The target is TsaE from Alphaproteobacteria, a protein involved in making the tRNA modification threonylcarbamoyladenosine.

Target sequence: MFELPDLNAVQRFAQALAPLIQPGDVIELKGTIGVGKTTFARALIRTLGGKEEVLSPTFTLVQTYHLDRLTVWHFDLFRLKHPIDIYELGIEEAMSDGLSLIEWPEKMAPYASRHRVEITFSFYIGEIRKASLKAHGHWRARLSKLSWPSDG

The starting binder is a 90-residue minibinder: MSREEREREIRRIARKFHEVAVIYVRYEPDISDEELERIARLAKRSALRFYRRSGGEDEEEAERLIDRIAAEEAEEGLRLVREELRRVRQ

Computed backbone of the complex, before any changes:
């Protein structure tokens, strides 16, 4: 459980996760509209070396960012009509050697990666957010390397 | 990337889309020929994107290679789909 009281905390959370990322990884971003999924995606893309403006992919369904070490594929599946349509957007390519950041991942549920980490964002007190992580597959061992001050 | 390495990866992609088709029919067992053809087209596009990404520049070579591999894998793909359909239609 990670408390995210402000944008600096979101940035630090992204900075803590970035060193764990490898080509082919999938990060699922869950939570209600407006809870901070896109804000985290921006923070992570910036941390990985992105310099261009990060636009929300809610209407385009996908945006790509070609960084030095890998391409980041930022999916927002809110408007996805059928789960299989994710393959029209290039998810197979993304999972081969990029990083997939997937908002509304339940829209592709039957096709979820066996190896993924779920980040669930929620409101805690007022507009303070919190995040929780659930690892699948090789992420179980990988998350043990996550460094985060719990109290401070 | 060698030609042999590229061919192995294109074959892996074809097999990945057999898994996609199996998952699809698990949840949509009334699959039509058109839907199966759509999944085959998704597989071909993914293979073509890989060919280009790996440095391939000859679209006719890509088409021939991808179609050949798809044909070689087709019997197994159909077997897996039919097996899954039998399981879900009981």
């Amino acid at each position: 459980m990670f408390e995210l009281p402000d944008l600096n905390a979101v940035q630090r959370f992204a900075q803590a996760l970035a060193p764990l990322i490898q080509p082919g990884d999938v990060i699922e971003l869950k939570g209600t509209i407006g809870v901070g999924k896109t804000t985290f995606a921006r923070a992570l893309i910036r941390t990985l070396g992105g310099k261009e403006e990060v636009l929300s992919p809610t209407f385009t369904l996908v945006q790509t960012y070609h960084l030095d070490r890998l391409t980041v594929w930022h999916f927002d599946l809110f408007r996805l009509k059928h789960p299989i349509d994710i393959y029209e957007l290039g998810i197979e390519e993304a999972m081969s050697d990029g990083l997939s950041l997937i908002e509304w991942p339940e829209k592709m549920a039957p096709y979820a990666s066996r190896h993924r980490v779920e980040i669930t964002f929620s409101f805690y007190i007022g507009e303070i957010r919190k995040a929780s992580l659930k690892a699948h597959g090789h992420w179980r061992a990988r998350l043990s390397k996550l460094s985060w001050p719990s109290d401070g | 990337m060698s030609r042999e390495e590229r061919e192995r990866e294109i074959r892996r992609i074809a097999r990945k889309f057999h898994e996609v088709a199996v998952i699809y029919v698990r949840y949509e067992p009334d699959i039509s020929d058109e839907e199966l053809e759509r999944i085959a087209r998704l597989a071909k596009r993914s293979a073509l994107r890989f060919y280009r990404r790996s440095g391939g520049e000859d679209e006719e070579e890509a088409e021939r290679l991808i179609d050949r591999i798809a044909a070689e894998e087709a019997e197994e793909g159909l077997r897996l789909v039919r097996e899954e359909l039998r399981r879900v239609r009981q």

The site on TsaE combines a helical stretch, bearing Ile84, Tyr87 and the acidic Asp85, Glu88 and Glu92, with loop residues that include His82, Pro110 and Tyr111. The starting binder faces it with helices 1 and 2. All structures and binding effects described here come from computation, not experiment. Each mutant is built on and compared with the template, the best design up to that point.

### Mutant 1: I13V, K16D, V20L

This combination is predicted to impair binding severely. In the template's first helix, Ile13 grazes target Glu92, Lys16 grazes Tyr87, and Val20 rests against Ile84 and Tyr87. The mutant cannot be placed reliably on the target, so its contacts are unknown. Asp16 plausibly brings negative charge too near an acidic surface, although the altered packing at 13 and 20 may also matter.

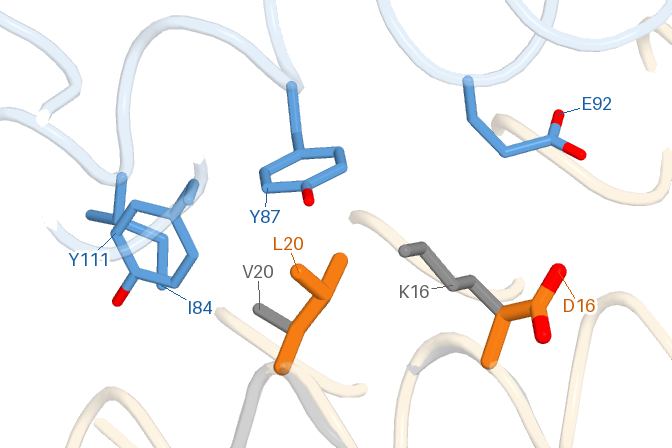
V20L and K16D, laid onto the template's pose near target Ile84, Tyr87, Glu92 and Tyr111, with old side chains gray, new ones orange and target residues blue. These views use one predicted model apiece and draw its polar contacts as dashes; the text follows the consensus of the predictions, so the two can differ.

### Mutant 2: I23F, R45F

With these two phenylalanines, the design ranks far lower. Binder Ile23 sits against the target loop at Pro110 and Tyr111, while Arg45, on helix 2, forms a salt bridge with Glu88. No dependable binding geometry emerges for the mutant. A phenyl ring cannot replace the charge at 45 and may be too bulky at 23.

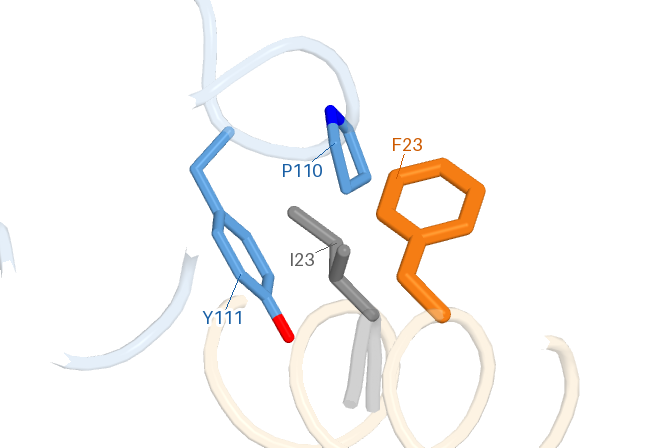
I23F beside target Pro110 and Tyr111.

### Mutant 3: S46N, R53H

Predicted affinity decreases sharply. In the template's second helix, Ser46 lies against target Glu92, and Arg53 pairs with Glu93 and Asp97. Histidine is shorter than arginine and mostly neutral, so it is unlikely to sustain those salt bridges, and asparagine needs more room than serine. The mutant's position is too uncertain to test either explanation.

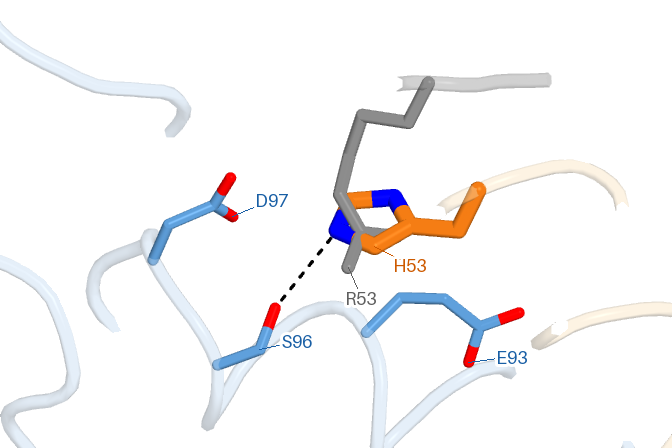
R53H near target Glu93, Ser96 and Asp97.

### Mutant 4: Y27F, R38K, R49M

This mutant underperforms badly in silico. The template sets Tyr27 against target Pro110, bridges Arg38 to Asp85 and Glu88, and pairs Arg49 with Glu93. The substitutions remove a hydroxyl, exchange a broad guanidinium group for a compact amine, and delete a positive charge. Weaker pairing with the target's carboxylates is a reasonable inference, but again the model finds no trustworthy arrangement.

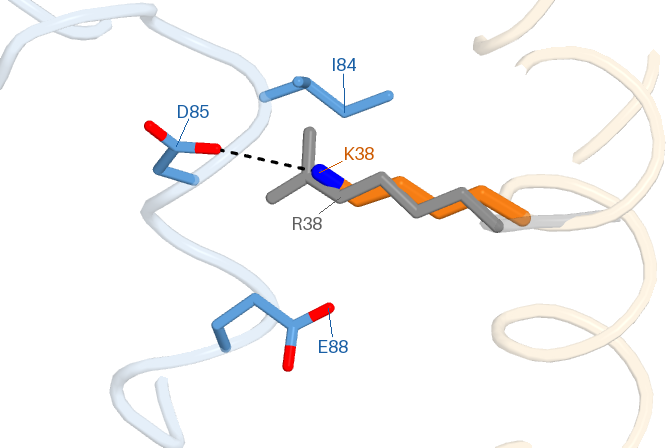
R38K near target Ile84, Asp85 and Glu88.

### Mutant 5: V20R, L42M, S46L

The modelled interface improves, and this mutant becomes the template. Where Val20 offered only nonpolar contact with target Ile84 and Tyr87, Arg20 lies along Tyr87 and Tyr111, forms a salt bridge with Glu92 and makes a backbone hydrogen bond to Tyr111. Arginine suits such a place because its long stem can pack against rings while its tip reaches an acid.

On helix 2, Met42 keeps leucine's contacts with Ile84 and Glu88 but trades Tyr87 for Asp85. Leu46 now covers Tyr87, whereas serine touched Glu92. Elsewhere in the binder, Lys16 replaces Arg12 as a partner of Glu92, Phe17 moves from Tyr87 and Glu92 to Ile84, and Tyr24 gains a hydrogen bond to His82. The gain belongs to the three substitutions together.

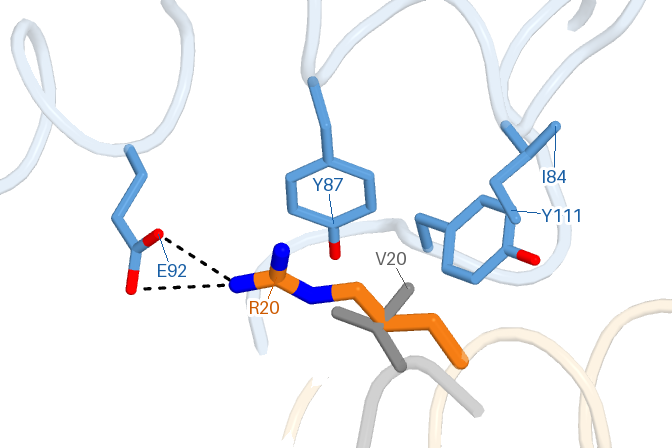
V20R among target Ile84, Tyr87, Glu92 and Tyr111.

### Mutant 6: H18Q, E37R, L46F

Predicted binding is essentially unchanged, and the template stays. Binder positions 18 and 37 make no lasting contact with the target in either form. Phe46 keeps leucine's contact with Tyr87 and extends to Glu88, and binder Arg38 settles against His82. These additions may be offset by losses, since Phe17 leaves target Ile84, Tyr27 leaves Pro83 and Met42 leaves Asp85.

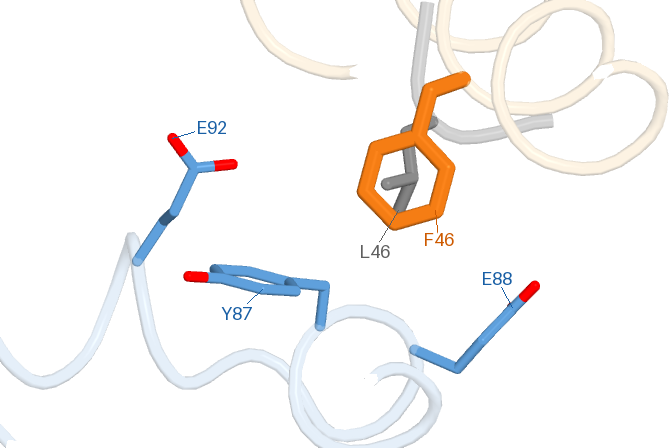
L46F near target Tyr87, Glu88 and Glu92.

### Mutant 7: H18Q, E57K

The pair ranks about level with the template and is not retained. Position 18 in helix 1 and position 57 in a binder loop have no persistent target partner before or after substitution. Even a reversal toward positive charge seems to offer little when the side chain does not engage the acidic site.

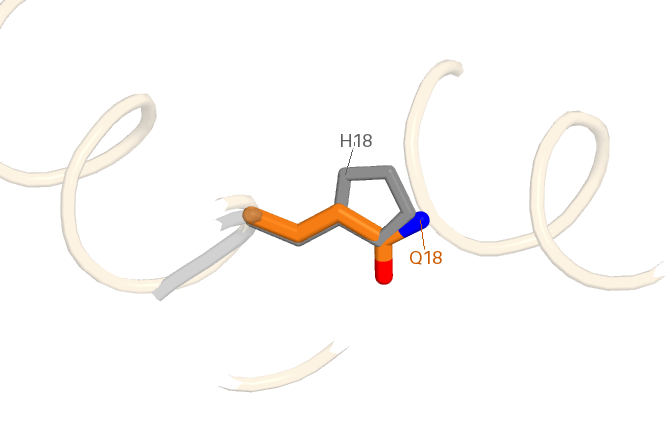
H18Q, with no target residue near enough to be drawn.

### Mutant 8: E28V, D33E, L46F

Here the modelled interface deteriorates. Neither position 28 nor 33 holds a steady contact, before or after. Phe46 again spans target Tyr87 and Glu88, and binder Arg38 gains His82. However, Phe17 and Tyr24 both lose Ile84, and Arg49 loses a hydrogen bond to the backbone of Tyr87. Poorer coverage of the hydrophobic Ile84 may contribute to the decline.

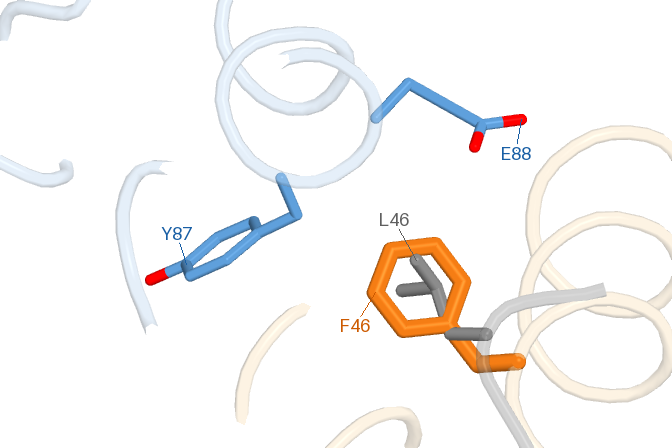
L46F beside target Tyr87 and Glu88.

### Mutant 9: E28V, L46F

This mutant also ranks lower than the template, so the preceding decline does not require D33E. Val28 stays clear of the target, and Phe46 touches Tyr87 and Glu88. Binder Arg49 exchanges its hydrogen bonds to the backbone of those residues for a salt bridge with Glu88. Tyr24 gains target Pro83, while Phe17 loses Ile84. The larger ring at 46 appears to rearrange its neighbours, though its effect cannot be separated from that of E28V.

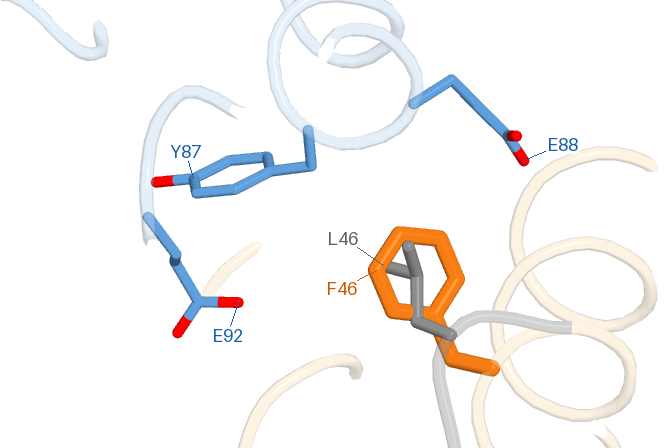
L46F alongside target Tyr87, Glu88 and Glu92.

### Mutant 10: R20I, I23A, M42L

A large decrease in predicted affinity follows. Ile20 packs against target Ile84, Tyr87 and Tyr111 and preserves the backbone hydrogen bond, but cannot form arginine's salt bridge with Glu92. Ala23 retains Tyr111 without reaching Pro110, and Leu42 gives up Asp85. Binder Tyr24 loses His82 and Ile84, and Tyr27 loses Pro83. New contacts from Glu35 and Arg38 to His82 apparently do not compensate for the missing charge pair and thinner packing.

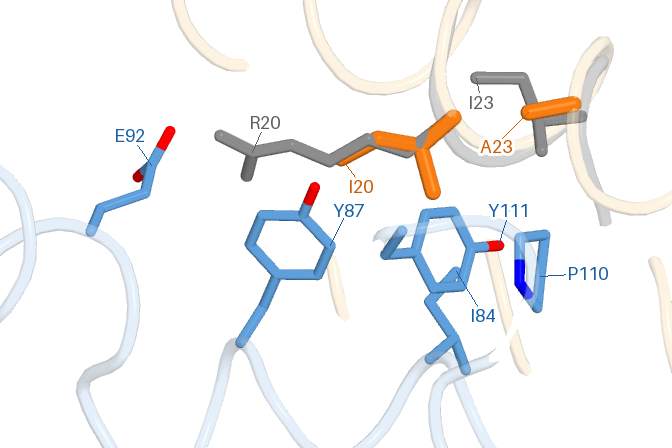
R20I and I23A near target Ile84, Tyr87, Glu92, Pro110 and Tyr111.

### Mutant 11: A14F, P29G, L46F

This trio outperforms the template in silico and takes its place. Phe46 once more adds target Glu88 to the Tyr87 contact. Binder Arg20 gains Ile84, and Arg38 both packs against His82 and hydrogen bonds to it. Meanwhile Tyr24 releases His82 and Ile84, and Tyr27 releases Pro83.

Neither position 14 in helix 1 nor 29 in the following loop engages the target steadily, before or after. Since L46F has also appeared in neutral and lower-ranking mutants, its extra contact is not a sufficient explanation. Phe14 or the flexible Gly29 may alter how the helices sit, but this is an inference.

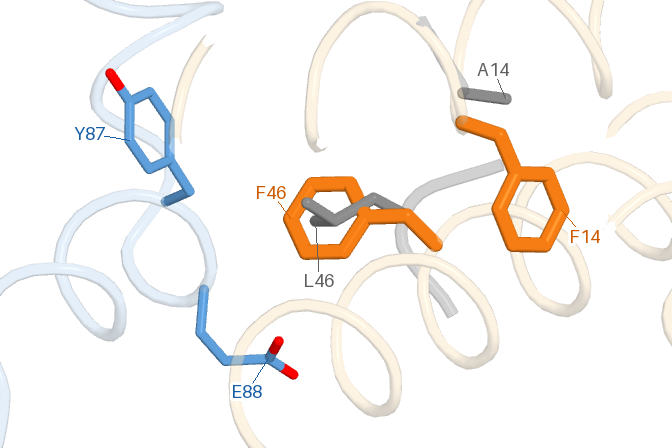
L46F and A14F, with target Tyr87 and Glu88.

### Mutant 12: R20Y, R49H

These substitutions are predicted to impair binding greatly. Tyr20 preserves the packing against target Ile84, Tyr87 and Tyr111, along with the backbone hydrogen bond, but the salt bridge to Glu92 disappears. His49 finds no stable partner where arginine paired with Glu88. With the packing at 20 intact, the lost charge pairs are the likeliest cause, in unknown proportion.

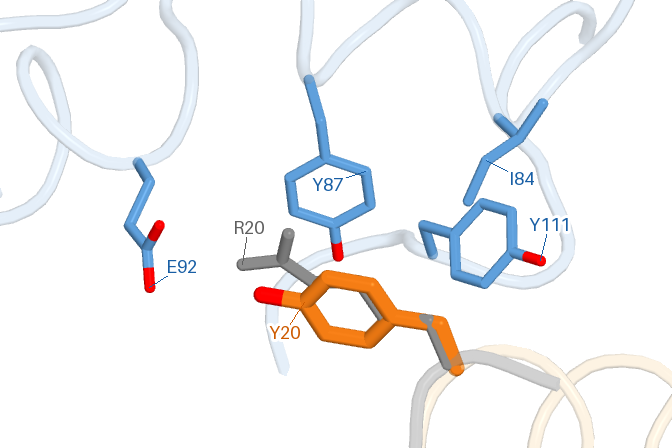
R20Y among target Ile84, Tyr87, Glu92 and Tyr111.

### Mutant 13: R38N, R49N

The double asparagine mutant ranks far below the template. Asn38 still touches and hydrogen bonds to target His82, but lacks arginine's contact with Ile84. Asn49 loses the salt bridge to Glu88, and binder Lys16 also parts from Glu92, while Arg45 packs against Glu88. Short, neutral amides seem to supply neither the reach nor the charge that this surface favors.

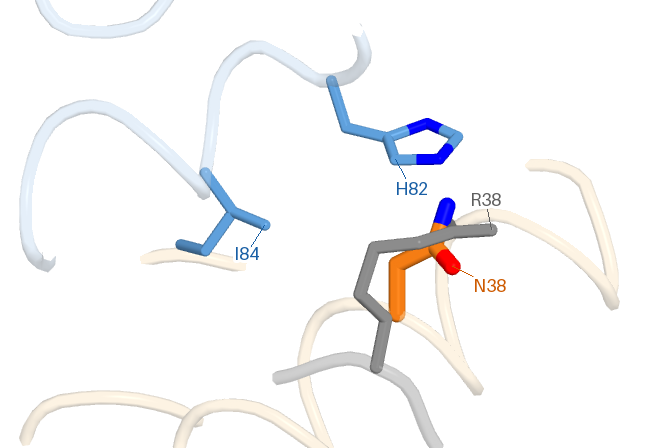
R38N beside target His82 and Ile84.

### Mutant 14: E28V, E37R

Predicted affinity increases, and both substitutions pass into the template. Val28, like the glutamate before it, only brushes target Pro110, and position 37 remains without a steady partner. Direct contacts therefore do not explain the gain. Removing two acids and adding a base may ease long-range repulsion from the acidic site. Any such benefit depends on context, since each substitution appeared earlier in mutants that did not improve.

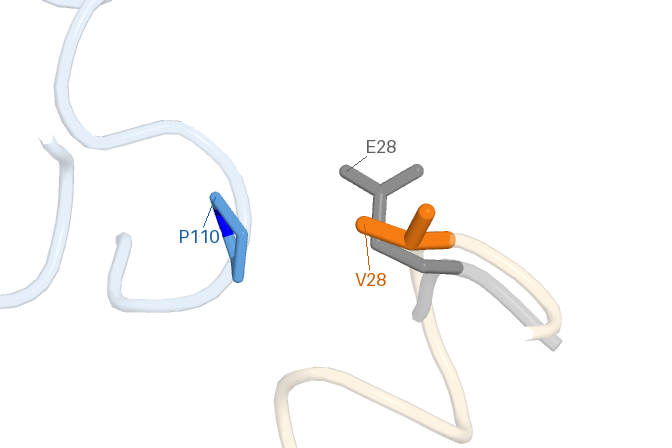
E28V near target Pro110.

### Mutant 15: F17L, I23F, R45K

The modelled interface deteriorates markedly, and the template is kept. Leu17 still meets target Ile84, and Lys45 maintains the salt bridge to Glu88 while also packing against it. The clearest change is at binder position 23, where isoleucine lay against Tyr111 and phenylalanine merely skims Pro110. A poor fit of the ring would agree with mutant 2, although neither mutant tests I23F alone.

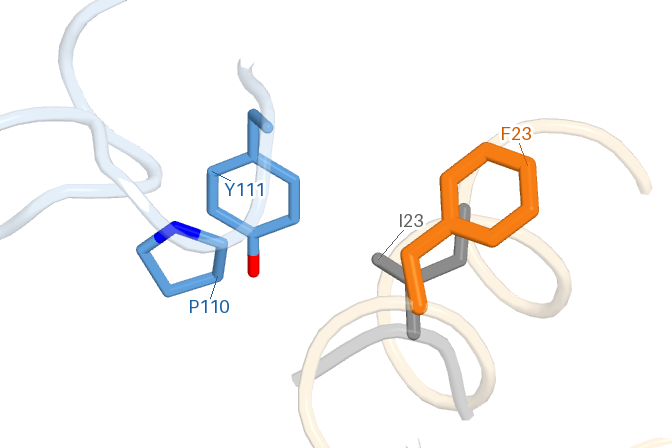
I23F near target Pro110 and Tyr111.

### What the target favors

The best design overall is mutant 14, which ranks far above the start and has a confidently predicted interface. It carries A14F, V20R, E28V, P29G, E37R, L42M and S46F.

Final sequence: MSREEREREIRRIFRKFHERAVIYVRYVGDISDEELRRIARMAKRFALRFYRRSGGEDEEEAERLIDRIAAEEAEEGLRLVREELRRVRQ

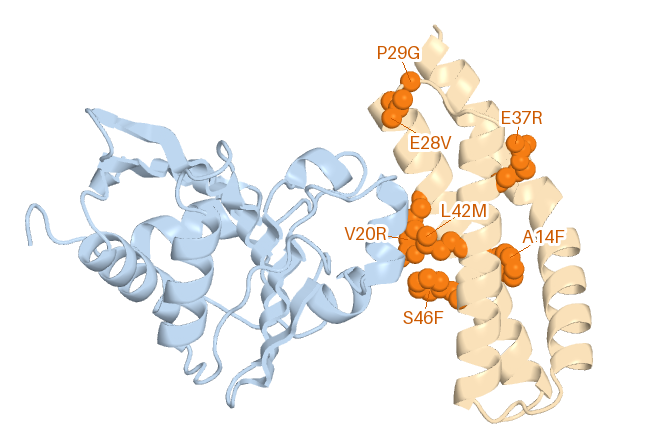
The final complex, with the target pale blue, the binder pale orange and side chains that differ from the start shown as orange spheres.

The predictions favor a nonpolar core bordered by positive charge. Binder Phe17, Ile39 and Met42 gather around target Ile84, and Phe46 covers Tyr87 and Glu88, although its advantage over leucine depends on accompanying substitutions. At the target loop, the branched Ile23 meets Tyr111, and the aromatic Tyr27 lies on Ala109 and Pro110.

Long, basic side chains supply the rest. Binder Arg20 packs against Ile84, Tyr87 and Tyr111 while joining Lys16 in pairing with Glu92. Arg45 and Arg49 pair with Glu88, and Arg38 links His82 with Ile84.

The changes to avoid, each seen only in combination, are an acid at 16, phenylalanine or alanine at 23, and replacement of the arginines at 20, 38, 45 and 49, especially by neutral residues. Above all, the models favor keeping charge pairs and close packing together, since preserved packing at position 20 does not rescue mutants that lose salt bridges to the target's glutamates.